Scientist: How does a nanobody grip a mostly helical surface where nonpolar side chains lie beside charged ones and exposed backbone? The site in question is on ClpS, the ATP-dependent Clp protease adapter protein from Nitrobacter.

The target's sequence is MSDIAVKPRTKAENKIERPRLYKVILHNDDFTPREFVVAVLMAEFNMTDGQAHKVMITADRLGSCVVGVFARDIAETKATRATDAGRSMGFPLLFTTEPEE

The starting nanobody is EVQLVESGGGLVQPGGSLRLSCTTSTSLFFVKTIGWYRQAPGKQRELVASITVQGRTDYADSMKGRFTISRDNARNTVFLEMNNLTTEDTAVYYCNADVLLPNLRSEDYWGQGTQVTVSS

The predicted pose of the binder on its target:
């Protein structure tokens, strides 16, 4: 009398993972000229003059402001380029990335 | 296109003084470094003085103590005060600026030059 072997049942669900998005965050500082911050926001993040001023004011009041959400590589590239624009001028301008959760 | 406009050149006697001005068409907050070079006939163009957006100055050794560079951000203008001039200071003086453009690339710009002549 032979027993039929029962295959182990896998309970794993296939999950379709969407690409993780990343915030780019402007950090306030007291040394970077406001005109310069606005120009970087317009050039790198395609903001209008009015949008860039609102972001700069928000960062001034709250310490930081999200300036956009992008795929990881794009977010990191934009944050690096924007930070480097300030560095090239001797300003402590800082943009960072973090996951959008 | 960024434009640089020099003024203040002219004829002056030895021992005299002149003030050069360079006005930019863009905010000086986008100008990393701006200042003057000069070129006398038959000589290479040489740095005279420069100033950074942070206010740091650089002078050629032969100009120290006689020349003072300063900036007026409100008027987008940089000044060169030249004192105790000698005939060796006779040259065309050119404004030069290293400008951060809206595309976030830096480019050099030159003015047309202003003649300074030191003669008895």
């Amino acid at each position: 009398m032979s027993d039929i072997a029962v295959k182990p049942r896998t309970k794993a669900e296939n999950k379709i993972e969407r690409p993780r998005l990343y915030k780019v965050i402007l950090h306030n500082d007291d040394f970077t000229p406001r005109e310069f911050v606005v120009a970087v926001l317009m050039a790198e993040f395609n903001m209008t003059d009015g949008q860039a001023h609102k972001v700069m004011i928000t960062a001034d009041r709250l310490g930081s402001c999200v300036v956009g959400v992008f795929a990881r590589d794009i977010a990191e590239t934009k944050a690096t380029r924007a930070t480097d624009a300030g560095r090239s001028m001797g300003f402590p301008l800082l943009f960072t990335t973090e996951p959008e959760e | 296109e960024v434009q640089l406009v020099e003024s203040g050149g002219g004829l002056v006697q030895p021992g005299g003084s002149l003030r050069l001005s360079c006005t930019t068409s863009t905010s000086l907050f986008f100008v990393k470094t701006i200042g003057w070079y000069r070129q006398a006939p038959g000589k290479q163009r040489e740095l005279v003085a420069s100033i950074t957006v942070q206010g740091r100055t650089d002078y050629a050794d032969s100009m120290k103590g006689r020349f003072t560079i300063s900036r007026d951000n409100a008027r987008n203008t940089v000044f060169l005060e030249m004192n105790n001039l000698t005939t060796e200071d006779t040259a065309v003086y050119y404004c030069n600026a290293d400008v951060l453009l809206p595309n976030l690339r830096s480019e050099d710009y030159w003015g047309q030059g202003t003649q300074v002549t030191v003669s008895s």

Colleague: All the structures and outcomes here are computed, not measured, with each edit's effect inferred from how a structure prediction model scores the interface. Numbering runs sequentially along each chain and follows no antibody scheme.

Scientist: Take p.Phe29Trp in CDR1. The binder's Phe29 rests against the target's Pro33 and Glu35. What does a bigger ring do?

Colleague: Predicted binding is essentially unchanged, so the starting design stays. Trp29 keeps those partners and reaches the target's Phe36, but the binder's Ser27 loses its hydrogen bond to Glu35. The gain and loss may offset each other.

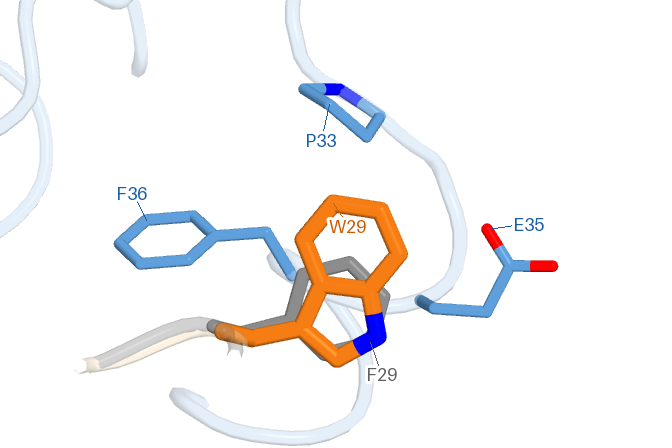
The edit p.Phe29Trp beside target Pro33, Glu35 and Phe36, with the old binder laid onto the new pose, the old side chain gray, the new one orange and target residues blue. Here and below, any dashes link polar atoms that lie close in one sampled model; only those that persist from model to model count as bonds in the text.

Scientist: In CDR3, Leu104 touches the target's helical Ala43 and Ala85. How does p.Leu104Ile fare?

Colleague: It is inferior by the score, and the model cannot place the binder with confidence. Isoleucine is the same size as leucine but branches nearer the backbone, so shape may be the difficulty.

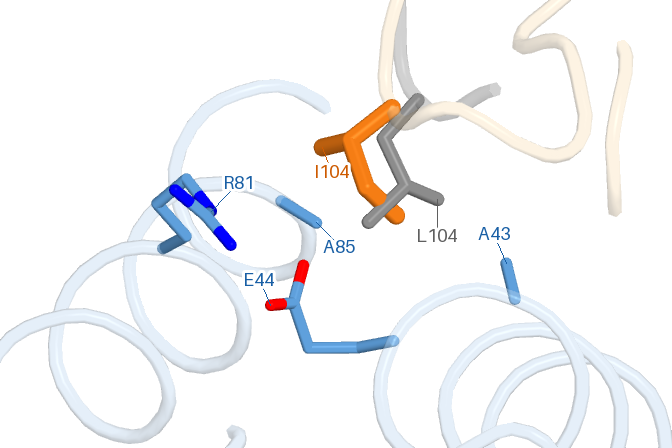
The edit p.Leu104Ile, with target Ala43, Glu44, Arg81 and Ala85.

Scientist: And p.Leu104His, offering a ring to those same alanines?

Colleague: That candidate is less likely to bind, by the model, and has no reliable pose. A polar ring may be poor company for alanine methyl groups, which cannot replace its hydrogen bonds to water.

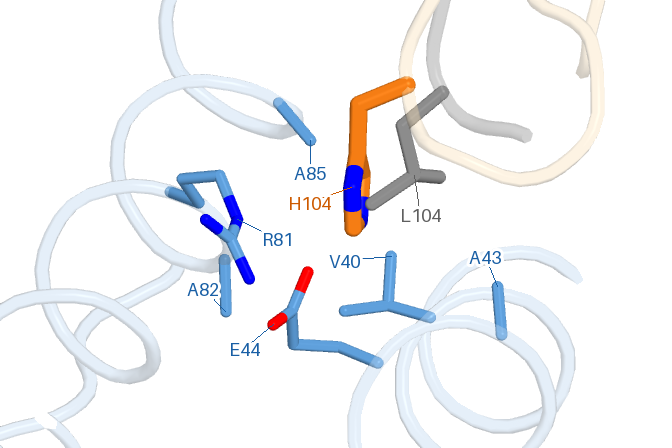
The edit p.Leu104His, laid onto the earlier design's pose, near target Ala43, Arg81 and Ala85.

Scientist: What about p.Phe29Gly, which removes the side chain lying against the target's Pro33 and Glu35?

Colleague: Predicted binding is reduced, and the pose becomes uncertain. Glycine leaves nothing to cover the proline and makes the loop more flexible; either could account for the drop.

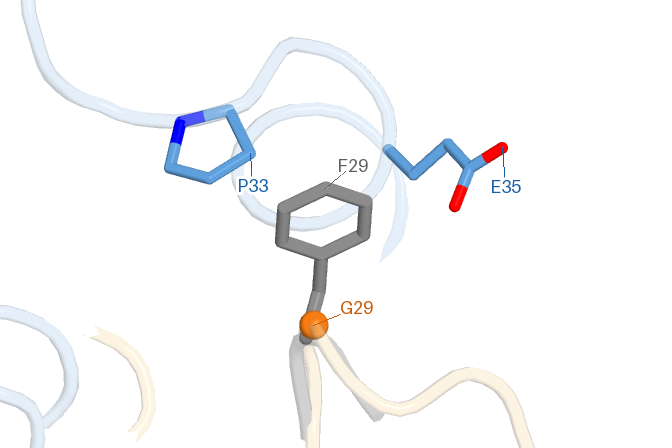
The edit p.Phe29Gly, with target Pro33 and Glu35.

Scientist: In CDR2, Val53 sits against the target's Met89 and Phe91. What happens with p.Val53Met?

Colleague: The candidate is inferior by the score, with no trustworthy placement on the target. Methionine is still nonpolar, so I suspect its extra length suits this spot less well than compact valine does.

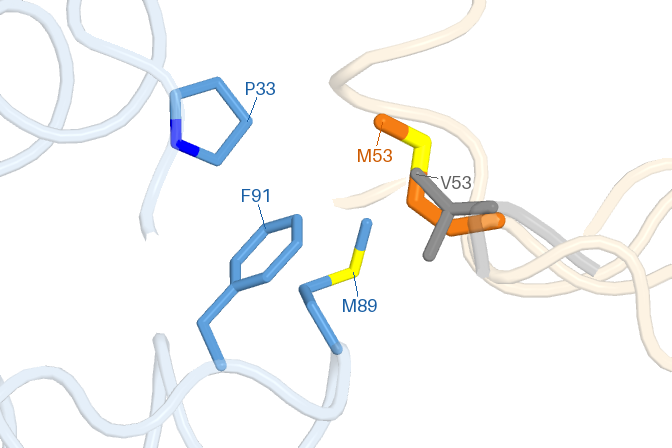
The edit p.Val53Met, with target Pro33, Met89 and Phe91.

Scientist: The binder's Leu100, in CDR3, contacts the target's Phe36 and Met89. How about p.Leu100Tyr?

Colleague: By the model, it is less likely to bind. No dependable pose emerges, so I can only suggest that a rigid ring tipped with a hydroxyl fits poorly against these greasy side chains.

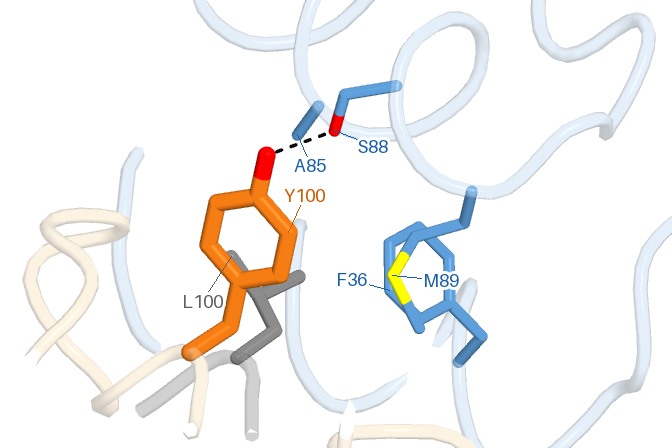
The edit p.Leu100Tyr, with target Phe36, Ala85, Ser88 and Met89.

Scientist: Ser106, also in CDR3, has no lasting contact with the target. What does p.Ser106Phe do?

Colleague: It improves predicted binding, and this candidate becomes the best design so far. Phe106 lies against the target's Ser88 and Met89. The ring probably covers surface that serine was too short to reach, including part of the nonpolar methionine.

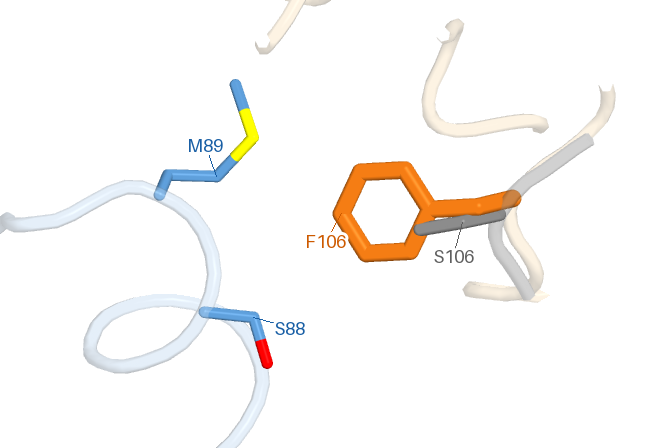
The edit p.Ser106Phe, with target Ser88 and Met89.

Scientist: Nearby, the binder's Asn103 also makes no consistent contact. With Phe106 in place, what comes of p.Asn103Thr?

Colleague: The score is about level, and Asn103 stays. Threonine does not engage the target either, which is probably why the swap matters so little.

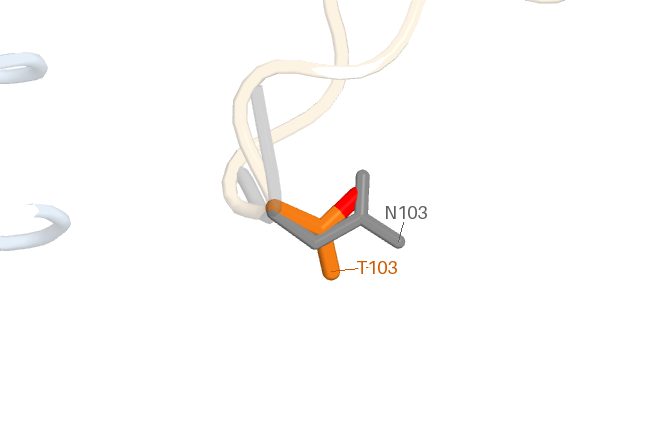
The edit p.Asn103Thr, with no target residue close enough to be drawn.

Scientist: In the best design so far, Leu104 touches only the target's Ala43. How does p.Leu104Phe compare?

Colleague: It is far superior by the score and is carried forward alongside Phe106. Phe104 meets the target's Val40, Ala43, Glu44, Arg81 and Ala85, bridging two helices, although the binder's Gln54 loses its hydrogen bond to the backbone of Gly90. The small alanines probably leave room for a broad nonpolar ring, flanked by the carbon stretches of glutamate and arginine. Histidine's earlier result suggests that a ring alone is not enough.

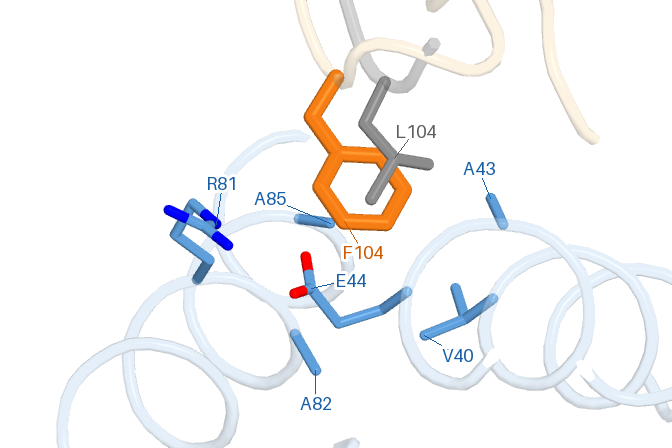
The edit p.Leu104Phe, with target Val40, Ala43, Glu44, Arg81 and Ala85.

Scientist: Now consider p.Val53Trp, where the binder's valine still contacts the target's Met89 and Phe91.

Colleague: Predicted binding is sharply reduced. Trp53 keeps those neighbors and adds the target's Pro33, but the binder's Lys32 loses both its hydrogen bond to the Ser88 backbone and its contact with Met89. The bulk seems to disturb the adjacent interactions. Together with the methionine result, that suggests limited room at position 53.

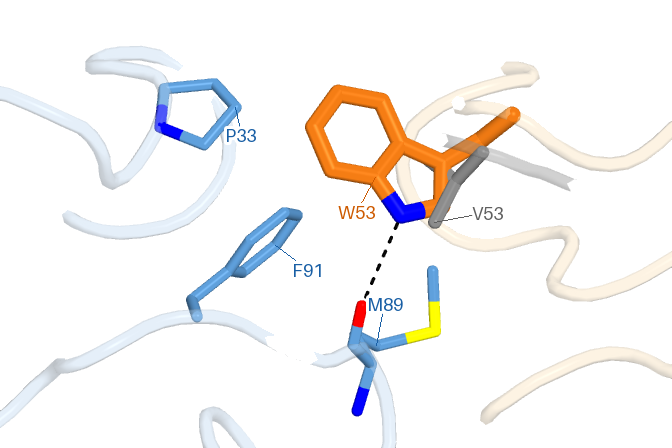
The edit p.Val53Trp, with target Pro33, Met89 and Phe91.

Scientist: The binder's Phe29 now rests only on the target's Pro33. What about p.Phe29Tyr?

Colleague: That candidate is about as likely to bind, by the model, so Phe29 remains. Tyr29 touches Pro33 and also Glu35. Its ring presumably does the same job, with little gained from the hydroxyl.

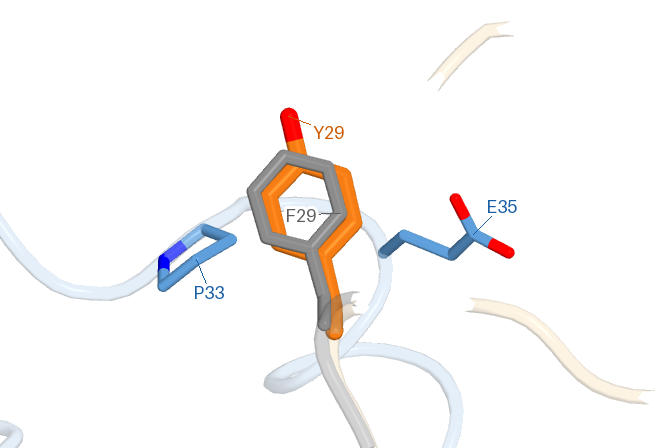
The edit p.Phe29Tyr, with target Pro33 and Glu35.

Scientist: The binder's Phe104 lies among the target's Val40, Ala43, Glu44, Arg81 and Ala85. How does p.Phe104Trp do?

Colleague: It roughly ties with the best design so far, which keeps Phe104. Trp104 lies against Val40, Ala43, Arg81 and Ala85, and forms a hydrogen bond with Glu44. Either large, mostly nonpolar ring appears to fill the site, and the added bond brings no evident advantage.

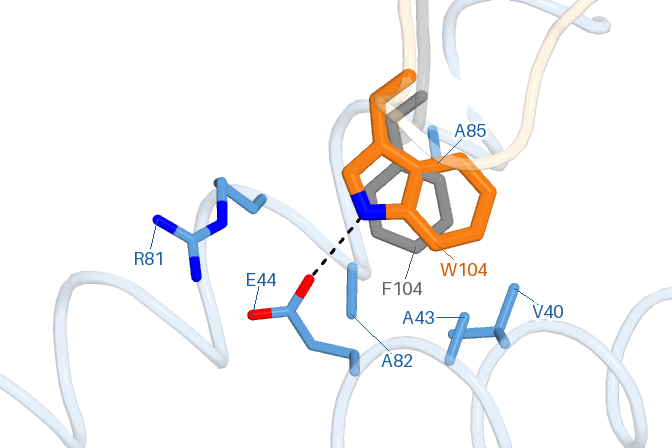
The edit p.Phe104Trp, with target Val40, Ala43, Glu44, Arg81 and Ala85.

Scientist: In CDR1, Lys32 hydrogen-bonds to the backbone of the target's Ser88 and leans on Met89. What follows from p.Lys32Ala?

Colleague: It is much less likely to bind, by the model, which no longer settles on a pose. Lysine can lay its carbon chain along the methionine while its amino group reaches a carbonyl near the helix end. Alanine loses both abilities, so their separate contributions remain unknown.

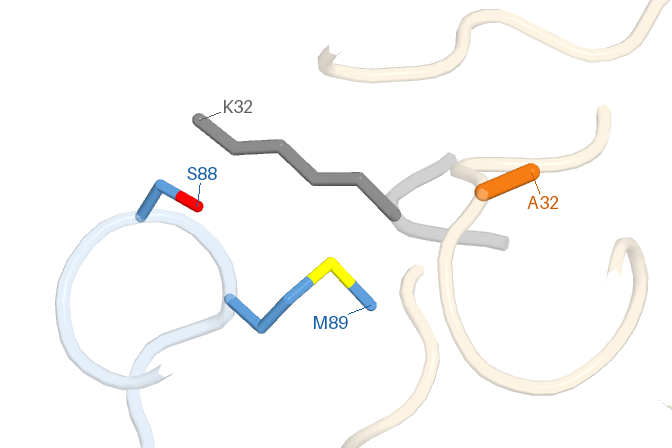
The edit p.Lys32Ala, laid onto the earlier design's pose, with target Ser88 and Met89.

Scientist: And p.Phe29Met, replacing the ring that covers the target's Pro33 with a flexible chain?

Colleague: Predicted binding holds about steady, and the edit is not kept. Met29 still touches Pro33, and the binder's Gln54 regains its hydrogen bond to the Gly90 backbone. Position 29 seems to need some nonpolar bulk without needing an aromatic ring.

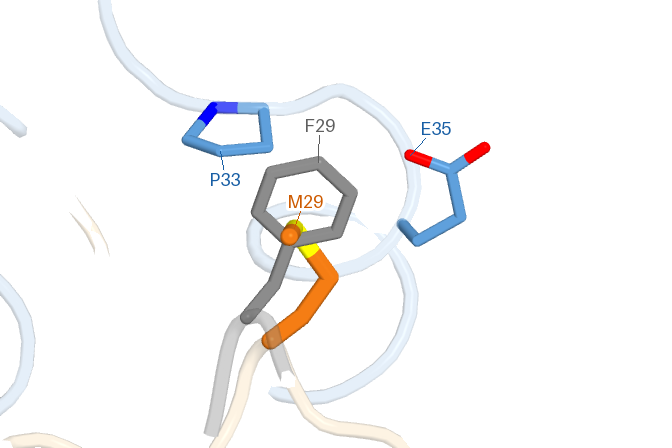
The edit p.Phe29Met, with target Pro33 and Glu35.

Scientist: Next door, the binder's Phe30 sits against the target's Phe36 and Ala39. What is the effect of p.Phe30Leu?

Colleague: This candidate is superior by the score, so Leu30 joins Phe104 and Phe106 in the best design so far. Leucine touches the same residues, so the contacts do not explain the gain. A smaller side chain may simply sit more comfortably against that helix.

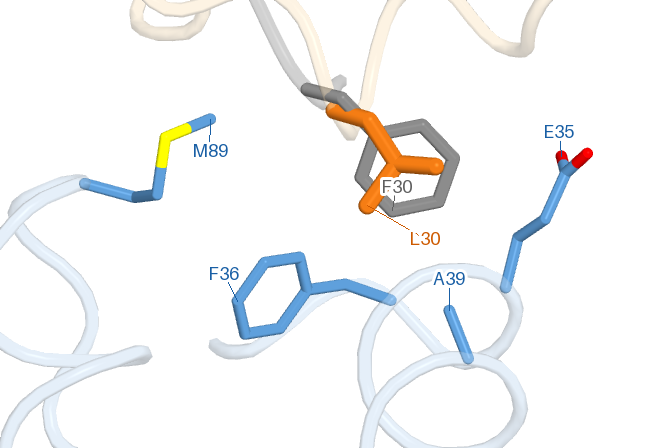
The edit p.Phe30Leu, with target Glu35, Phe36, Ala39 and Met89.

Scientist: The binder's Leu100 still meets the target's Phe36 and Met89. What about p.Leu100Thr?

Colleague: It is far inferior by the score. Thr100 loses Phe36 and only grazes Met89, so it is probably too short and too polar for the gap. Since tyrosine also fared worse, the site seems to prefer a medium-sized nonpolar side chain.

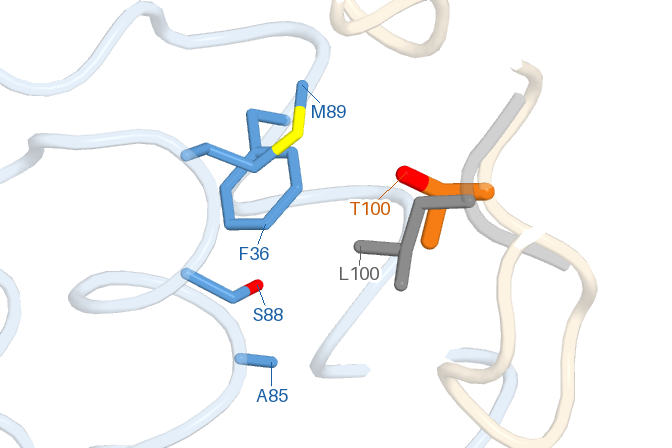
The edit p.Leu100Thr, with target Phe36, Ala85, Ser88 and Met89.

Scientist: What does p.Phe104Asn do to the position spanning the target's Val40, Ala43, Glu44, Arg81 and Ala85?

Colleague: Predicted binding is greatly reduced. Asn104 touches Ala85 and hydrogen-bonds to the Arg81 backbone, but the contacts with Val40, Ala43 and Glu44 vanish, as does the bond from the binder's Ser27 to Glu35. A small polar group apparently cannot make up for the lost nonpolar coverage.

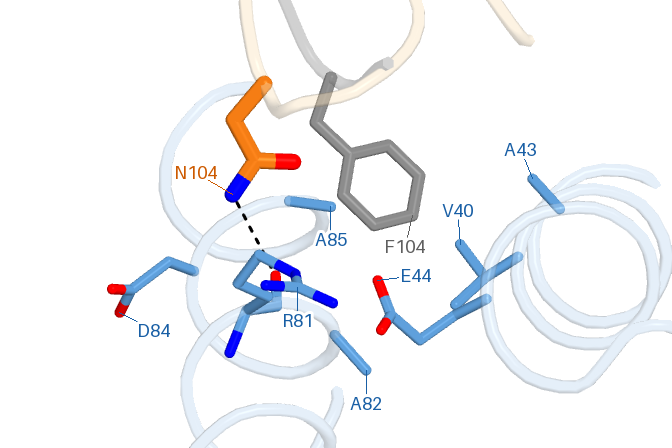
The edit p.Phe104Asn, with target Val40, Ala43, Glu44, Arg81 and Ala85.

Scientist: In CDR1, Ser27 touches the target's Glu35 and hydrogen-bonds to it. How does p.Ser27Gly compare?

Colleague: It makes little difference to the score, and Ser27 stays. Gly27 has no persistent contact. The binder's Phe29 trades the target's Pro33 for Phe36, and Leu30 loses Ala39. The loop seems able to readjust, which suggests that the serine's bond is dispensable.

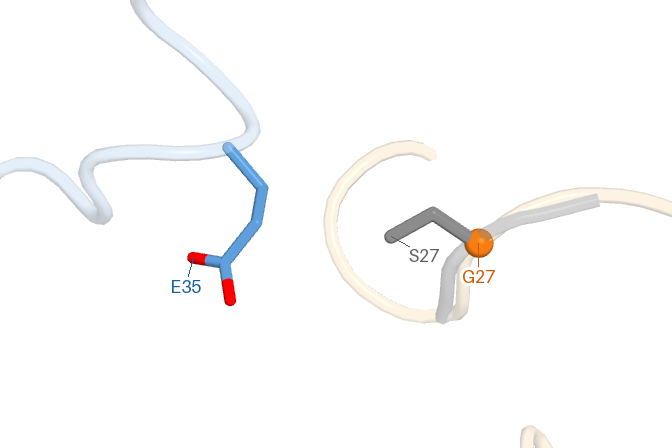
The edit p.Ser27Gly, with target Glu35.

Scientist: Which design is best overall?

Colleague: The one carrying p.Phe30Leu/p.Leu104Phe/p.Ser106Phe. By the model, it is far more likely to bind than the starting design, and its interface is predicted with confidence.

Its sequence is EVQLVESGGGLVQPGGSLRLSCTTSTSLFLVKTIGWYRQAPGKQRELVASITVQGRTDYADSMKGRFTISRDNARNTVFLEMNNLTTEDTAVYYCNADVLLPNFRFEDYWGQGTQVTVSS

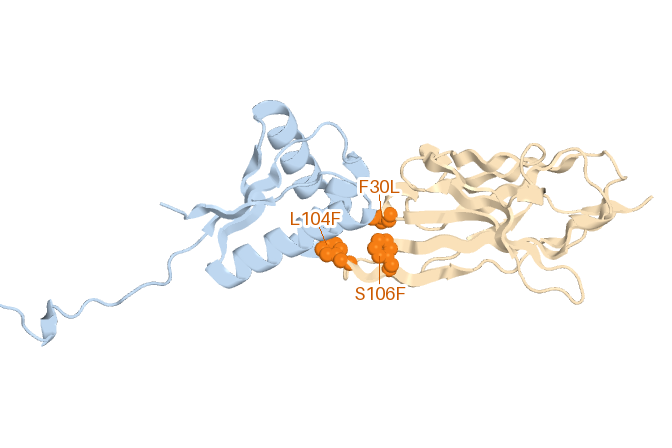
The whole final complex, with the target pale blue, the binder pale orange and the side chains that differ from the start shown as orange spheres.

Scientist: So what does this target want from a binder?

Colleague: The predictions favor broad nonpolar coverage with carefully matched sizes. In CDR3, they favor phenylalanine or tryptophan at 104, across the target's Val40, Ala43, Glu44, Arg81 and Ala85. They also favor leucine at 100, against Phe36 and Met89, and phenylalanine at 106, over Ser88 and Met89.

In CDR1, they favor lysine at 32, reaching the target's Ser88 backbone, and leucine over phenylalanine at 30, against Phe36 and Ala39. Position 29, near Pro33, accepts several sizeable, largely nonpolar side chains. In CDR2, compact valine suits position 53, beside Met89 and Phe91. The binder's Gln54 bonds to the backbone of Met89 and Gly90 in the final model, but no edit tests it. Positions 27 and 103 tolerate the one swap tried at each.

The predictions argue against isoleucine or smaller polar side chains at 104, tyrosine or threonine at 100, extra bulk at 53, and stripping the side chain from 29 or 32. An added contact or hydrogen bond does not by itself improve predicted binding, especially when it comes at the cost of others.